Interviewer: The target is a TetR family transcriptional regulator from Actinomycetota, with the sequence: MADGYHHGNLRAAVLEKAAEVIGREGPHALSLRSLAVGLGVSHTAPRHHFGSREGVLNALATEGFRELADRLRAGRESGGDFLDTGVEYVRFATDRPAHFDVMFTPGLLSADDEELNAARTAAFDELRTGVGSLAEEGREVEDAAAALVAGWSIVHGVATLALTGNLDRSGLRSLFEDGDLLAITRRSAGLLFGPRTPGSSGGDRIPESGSPRPE

The starting nanobody, numbered sequentially rather than by an antibody scheme, is: EVQLVESGGGLVKPGGSLRLSCAASGFRFRFYSMAWFRQAPGKEREFVSAIRPSFLTEYARSVKGRFTISRDNAKNSLYLQMNSLRAEDTAVYYCAALFGPEDERDEENYDYWGQGTLVTVSS

Predicted complex (target, then binder):
């Protein structure tokens, strides 16, 4: 195509096109040649920037983890609570379903890509920061590692059920007014991480040896 | 190949109701924001309603409270329930699909369009 310079940044244009292809047909439809044809550039241009199909997928996942980290941090810095962090995770998944799919399909990605690993770590650090702030929200947790895994499991599960279509096929989405995924997320995560009513901690549990703690 | 096929249009009296459907194929429907636009004779096409993959909805002011957008991801189908119809709702109604978190009100952002279904509100 004679106007390839109108794209400005070929690397970004390739990643945007890749996300579109994956969103439409899944990652199996992605090839460097089809990306070049779709952008009207030399057949070798995507290979120069990314090396391979796997290179494109690594870069797409890296972009996804960076955007997720940025969104979670921005939400917290704007005064959002831990549940807002969970809602933002699911919002990211529905805004960027192609990225989300690739980010969490490890067979598509290189295990030793340093940029990808750093981006993944940055995103999970933002989730960890959210768990660490629960005490300021009136929710003290005894086991921060378990809270992190539990929180991530809930929001990842909701996102995955939605993106695979299983939330709809199971009929579970219809149990909620309007099927609003973000409201579903907040209510589900809220069962573990929402504000507690006074006196709800510790009352009916089987006693443990040692000192009991507030819940 | 992507297809969006609208149905359910027809002639209805003022105050009446219609339900429009849009059958989608050729893409992963649940990943797309879906919308209805309409074009009255002699007017520009205008936004009616959209529903995101999250099921978050948006409505033009002129239809809010009267129209309800919904989607069925298991059937790859989009719907518009139109109640309390008025003569000014007479238009060709178009189904549209948008990939990504673009502004759903801006028709230039949409990737795919149906051929439209005619709704006529007349005595």

Designer: Every structure and outcome here is computed, with designs judged by scoring a predicted interface and nothing measured in an assay.

Interviewer: The first trial makes the edit Phe31His in the binder's CDR1. How does it compare with the start?

Designer: It is a poorer predicted binder, so the start remains the reference, the best design so far on which each edit is made. Phe31 rests against the target's Gly23, Pro97 and Leu163, a largely nonpolar patch. With histidine, the binder cannot be placed confidently on the target. Histidine keeps a flat ring, but one that is smaller and more polar, which probably suits this patch less well.

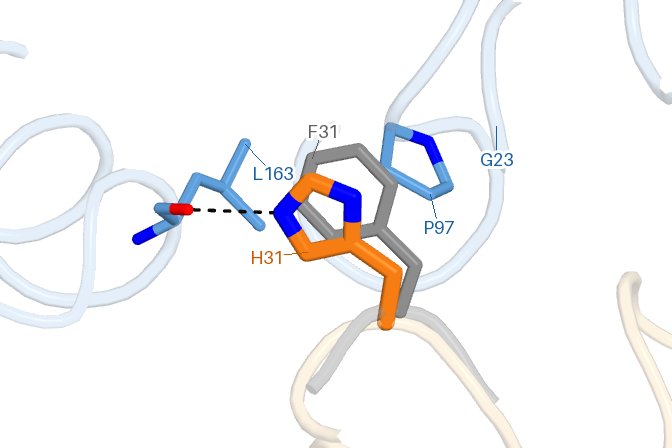
Phe31His is shown with the old side chain in gray, the new one in orange, and target residues Gly23, Pro97 and Leu163 in blue. The close-ups each come from a single predicted structure, whose polar contacts are dashed; the discussion ignores those that don't recur across predictions.

Interviewer: What happens with Phe55Leu, in CDR2?

Designer: The variant is predicted to bind far more weakly. Phe55 lies against the target's Arg173 and Gly179, and with leucine no reliable binding arrangement emerges. An aromatic face can lie along an arginine side chain or the exposed backbone at a glycine. Leucine is hydrophobic too, but branched, so the flat ring may be what counts.

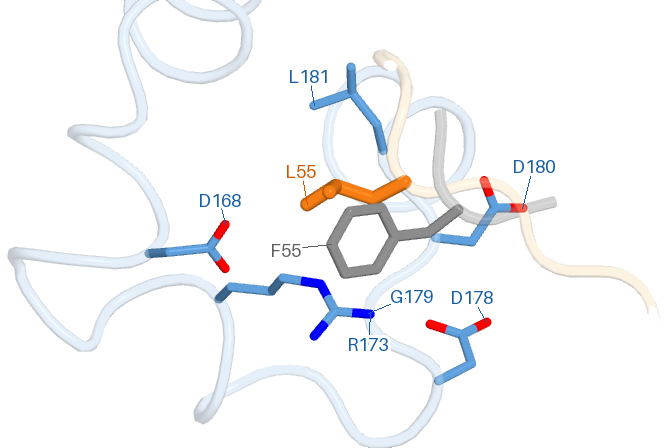
Phe55Leu is shown among target residues including Arg173, Gly179 and Leu181.

Interviewer: And Arg28Tyr, back in CDR1?

Designer: That is far inferior by the score. Arg28 forms a salt bridge with the target's Asp101, hydrogen-bonds to the backbone of its Ile22, and lies along its Gly23, Arg24 and Glu25. There is also a backbone-to-backbone hydrogen bond with target Arg24. The tyrosine variant has no dependable placement. Tyrosine lacks the positive charge and arginine's spread of hydrogen bond donors, so it probably cannot sustain this network.

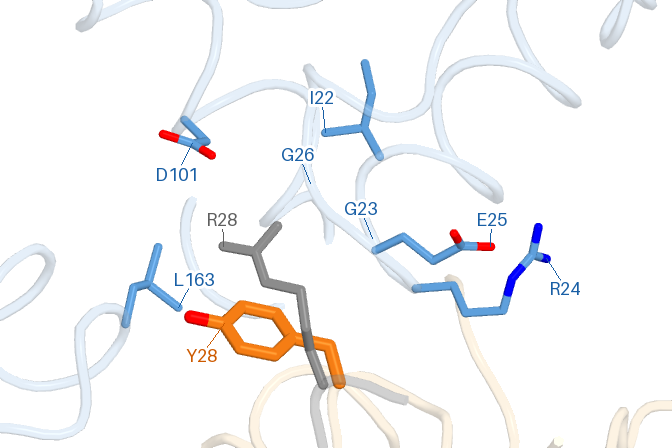
Arg28Tyr is overlaid on the reference pose, with target residues including Ile22, Gly23, Arg24, Glu25 and Asp101.

Interviewer: How does Phe31Gln fare?

Designer: It is a much poorer predicted binder than the reference. In place of the ring's contacts with target Gly23, Pro97 and Leu163, there is only an uncertain complex. Glutamine is polar and flexible and has no ring. Since histidine costs less, I infer that both flat shape and nonpolar character help here.

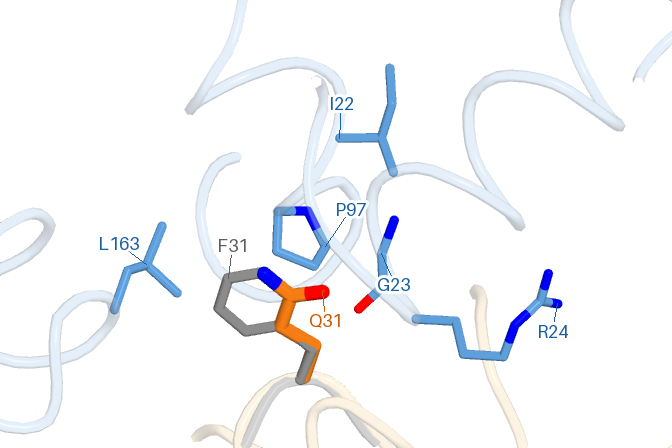
Phe31Gln is laid onto the reference pose near target Gly23, Pro97 and Leu163.

Interviewer: What about Tyr32Gln, at the next CDR1 position?

Designer: Predicted binding is much weaker. Tyr32 only grazes the target's Gly23 and Arg24, yet with glutamine the prediction settles on no convincing complex. Such light contacts do not explain so large an effect. The tyrosine might help hold the loop in shape, but that is conjecture.

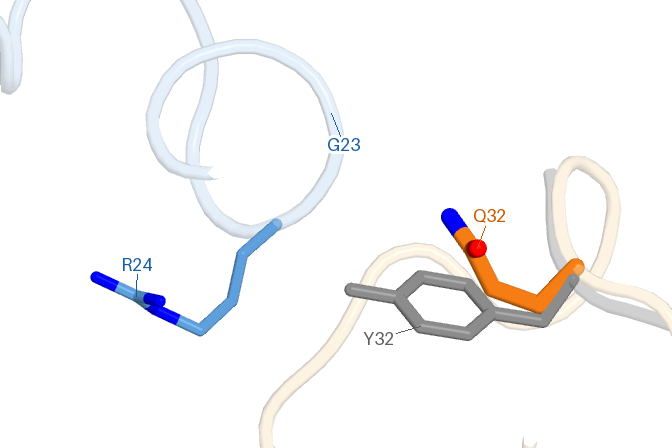
Tyr32Gln is superimposed on the reference pose beside target Gly23 and Arg24.

Interviewer: What does Phe27Asp do, in the same loop?

Designer: By the score it is far inferior. Phe27 makes only glancing contact with target Arg24. One might expect aspartate to pair with that arginine, but the variant cannot be positioned with confidence. An aromatic residue at the start of CDR1 often tucks into the nanobody itself, so a charge here could unsettle the loop that presents Arg28 and Phe31.

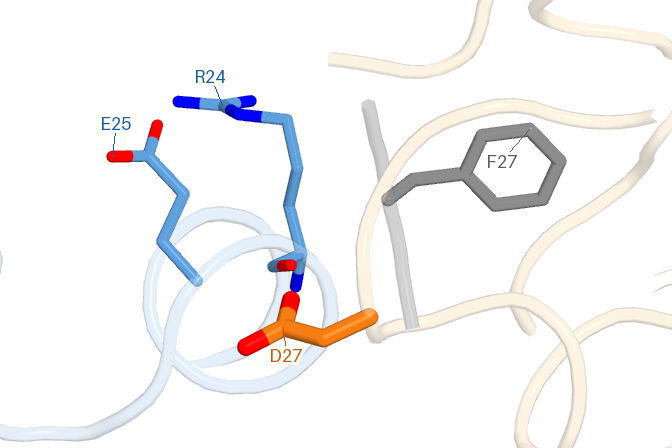
Phe27Asp is overlaid on the reference pose with target Arg24 and Glu25.

Interviewer: How about Phe55Lys in CDR2?

Designer: This is a far poorer predicted binder. The packing against target Arg173 and Gly179 gives way to an unreliable placement. Lysine would bring a positive charge close to that arginine, but uncharged leucine is also very costly, so loss of the aromatic ring is the likelier common cause.

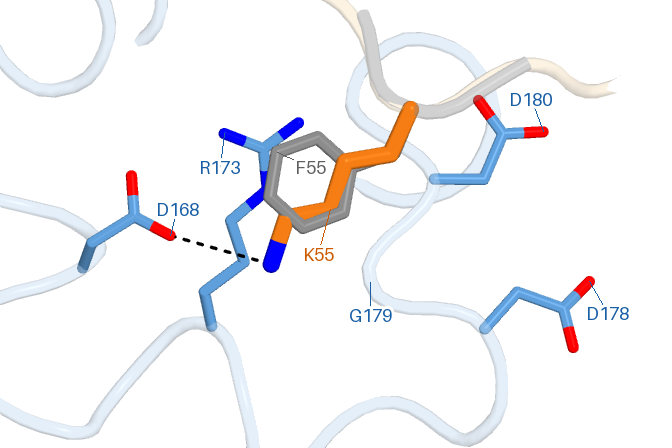
Phe55Lys is shown with target Asp168, Arg173, Asp178, Gly179 and Asp180.

Interviewer: In CDR3, what comes of Tyr112Glu?

Designer: It is about level by the score, and the edit is not kept. Tyr112 just brushes target Arg24, and glutamate makes no consistent target contact despite its complementary charge. Elsewhere, the binder's Arg28 gains packing against target Gly26. Position 112 appears to contribute little to the interface with either side chain.

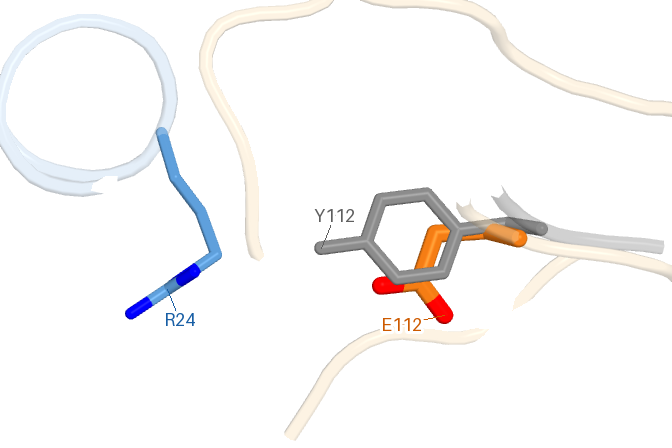
Tyr112Glu is shown beside target Arg24.

Interviewer: And Arg30Lys, in CDR1?

Designer: It is predicted to bind much more weakly. Arg30 hydrogen-bonds to the backbone of the target's Leu163 and sits against its Leu163 and Thr164. The lysine variant yields no trustworthy pose. Keeping the positive charge is evidently insufficient. Lysine may fit the local geometry less well, though the contacts do not show how.

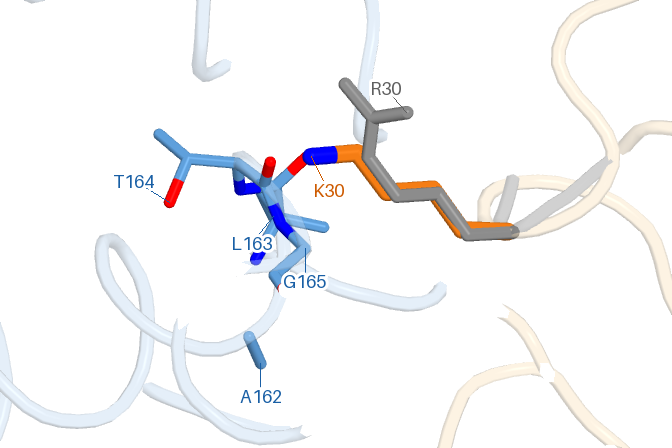
Arg30Lys is laid onto the reference pose with target Ala162, Leu163, Thr164 and Gly165.

Interviewer: What is the result for Tyr32His?

Designer: It is far inferior to the reference by the score. Where tyrosine lightly meets target Gly23 and Arg24, histidine leaves the binder's position in doubt. Neither a smaller polar ring nor glutamine's amide stands in for tyrosine, which suggests that its larger ring has a structural role not apparent from the target contacts.

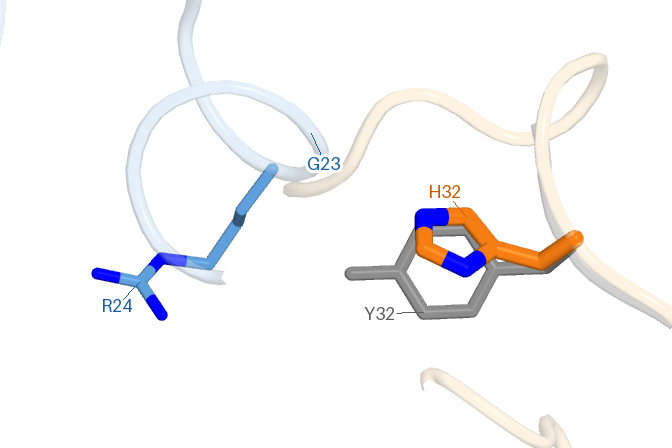
Tyr32His is superimposed on the reference pose next to target Gly23 and Arg24.

Interviewer: How does Pro53Trp, in CDR2, turn out?

Designer: It makes a much poorer predicted binder. Pro53 is in marginal contact with the target's Thr94 and Arg173, and no well-defined complex is predicted with tryptophan. Proline is compact and restricts the backbone, whereas tryptophan is very bulky. Either crowding or a change in loop shape could be responsible, and this trial cannot separate them.

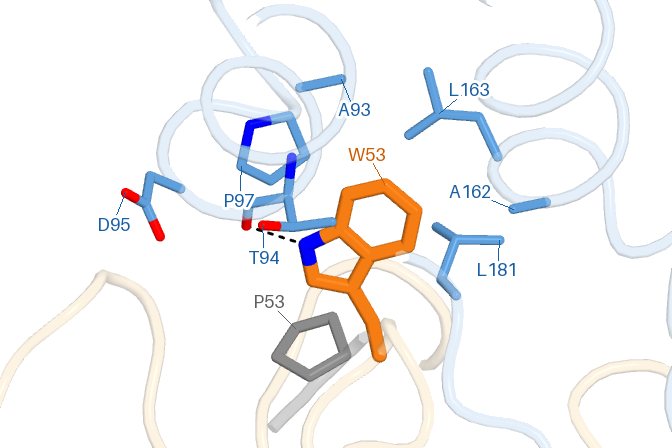
Pro53Trp is shown among target residues including Thr94, Pro97, Leu163 and Leu181.

Interviewer: What about Phe99Leu, in CDR3?

Designer: That is a better predicted binder, and it becomes the reference. Phe99 contacts the target's Ala19, Glu20, Gly23 and Pro97, while leucine keeps only Gly23 and Pro97. Meanwhile the binder's CDR1 gains packing, with Phe27 against target Arg24, Arg28 against target Gly26, and Tyr32 against target Gly23. My reading is that the smaller side chain still covers the nonpolar spot while letting the neighbouring loop sit closer.

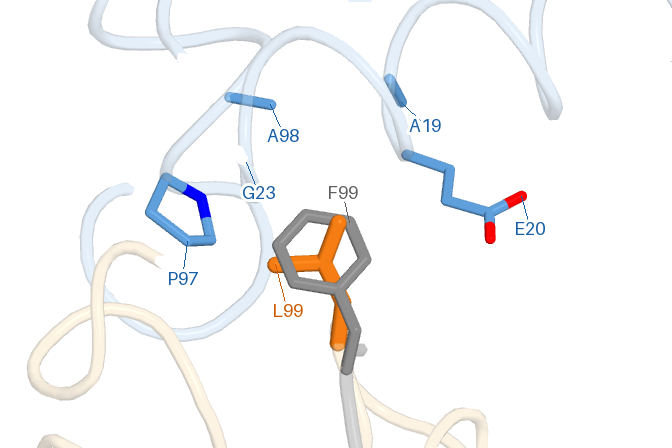
Phe99Leu is shown with target Ala19, Glu20, Gly23, Pro97 and Ala98.

Interviewer: With Leu99 in place, what does Asp111Ser do in CDR3?

Designer: The variant is predicted to bind more tightly, so this edit is carried forward too. Asp111 puts a negative charge near the target's Glu20, which is also negative. Serine is neutral and only skims that glutamate. With so little new contact, the benefit probably comes from relieving repulsion while keeping a small polar side chain.

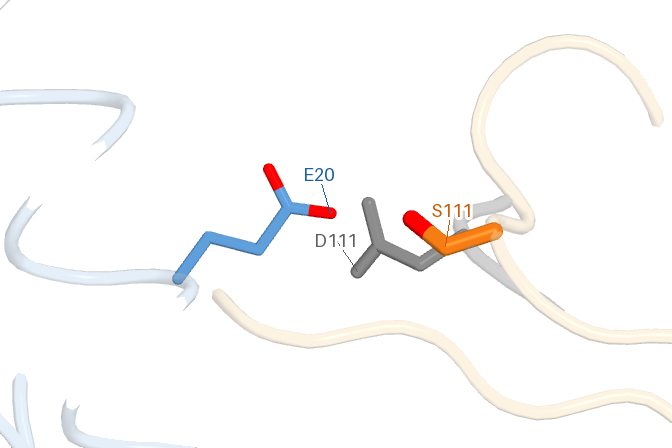
Asp111Ser is shown next to target Glu20.

Interviewer: On that background, how does Arg30Ser in CDR1 compare?

Designer: It is far superior by the score and becomes the new reference. Serine keeps the hydrogen bond to the backbone of target Leu163 and still packs against that residue, giving up the contact with target Thr164. The binder's Phe31 leaves target Gly23 and gains target Ala98 and Asp101, and its Pro53 now rests on target Thr94. Backbone hydrogen bonds are lost between binder Arg28 and target Arg24, and between binder Pro53 and target Arg173.

Interviewer: How does that square with the lysine result?

Designer: Lysine and arginine are both long and positively charged, and this site seems to need neither property. Serine reaches the same target residue with much less bulk, which plausibly lets its neighbours settle more favorably. Why lysine falls so far below arginine remains unexplained, and that comparison uses an earlier reference.

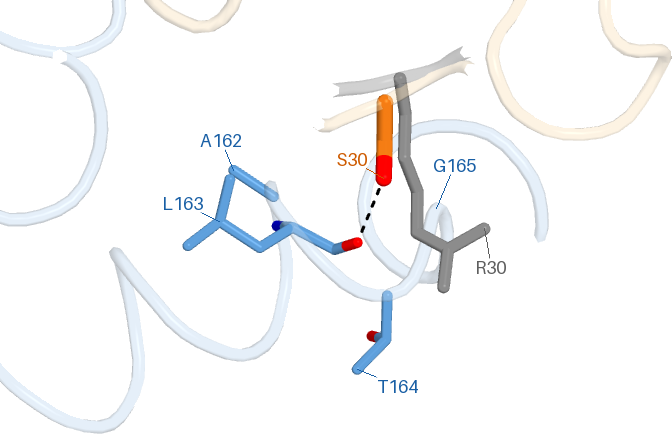
Arg30Ser is shown with target Ala162, Leu163, Thr164 and Gly165.

Interviewer: What happens with Phe55Trp in CDR2?

Designer: It is predicted to bind about equally well, so the reference keeps phenylalanine. In this design Phe55 lies against the target's Arg173, Gly179 and Leu181. Tryptophan retains Arg173 and Leu181, drops Gly179, and reaches the target's Ala162, Leu167 and Asp180. The binder's framework residue Arg71 also loses a backbone hydrogen bond to target Arg173, so gains and losses may cancel. Set beside leucine and lysine, this supports a preference for an aromatic ring, with no net reward for a larger one.

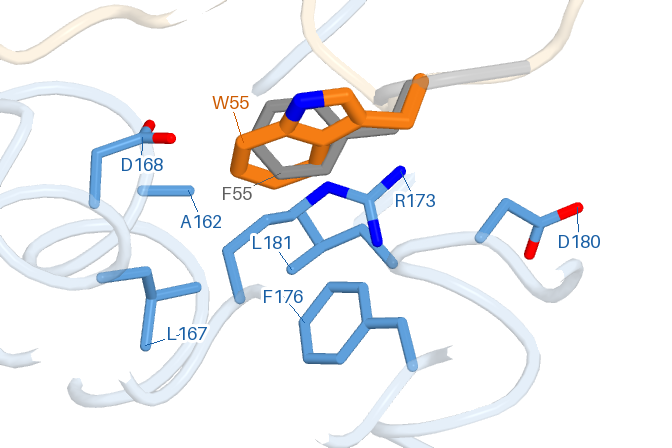
Phe55Trp is shown among target residues including Ala162, Leu167, Arg173, Asp180 and Leu181.

Interviewer: Which design ranks highest overall?

Designer: The one combining Phe99Leu, Asp111Ser and Arg30Ser. It is a far better predicted binder than the start, and its interface is modelled with confidence. Its sequence is: EVQLVESGGGLVKPGGSLRLSCAASGFRFSFYSMAWFRQAPGKEREFVSAIRPSFLTEYARSVKGRFTISRDNAKNSLYLQMNSLRAEDTAVYYCAALLGPEDERDEENYSYWGQGTLVTVSS

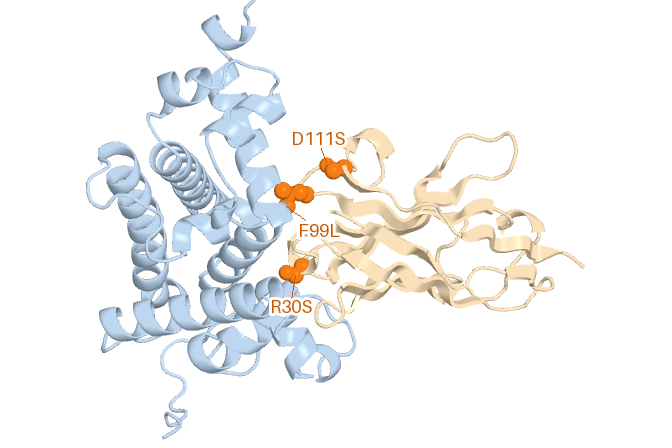
The whole final complex is shown with the target in pale blue, the binder in pale orange, and the binder's Ser30, Leu99 and Ser111 side chains as orange spheres.

Interviewer: So what does this target want from a binder?

Designer: The predictions favor an interface carried mainly by CDR1 and CDR2. In CDR1, that means arginine at 28 to meet target Asp101 and the backbone of target Ile22, a small hydrogen-bonding serine at 30 beside target Leu163, and a nonpolar ring at 31 against target Pro97 and Leu163. The binder's Phe27 and Tyr32 are best retained, perhaps as much for loop shape as for contact.

In CDR2, they favor compact proline over tryptophan at 53, and an aromatic side chain at 55 against target Arg173 and Leu181. In CDR3, they prefer leucine to phenylalanine at 99, and neutral serine to aspartate at 111. The binder's Ser54, Pro101 and framework residues Asn73 and Ala74 also contact the target, but no trial tests what those positions need.

The things to avoid, by these predictions, are polar replacements for the CDR1 aromatics, lysine at 30, a non-aromatic residue at 55, and negative charge close to target Glu20. A larger side chain is no guarantee of tighter predicted binding either: at 30 and 99, the favored residue touches less of the target while other binder residues gain packing.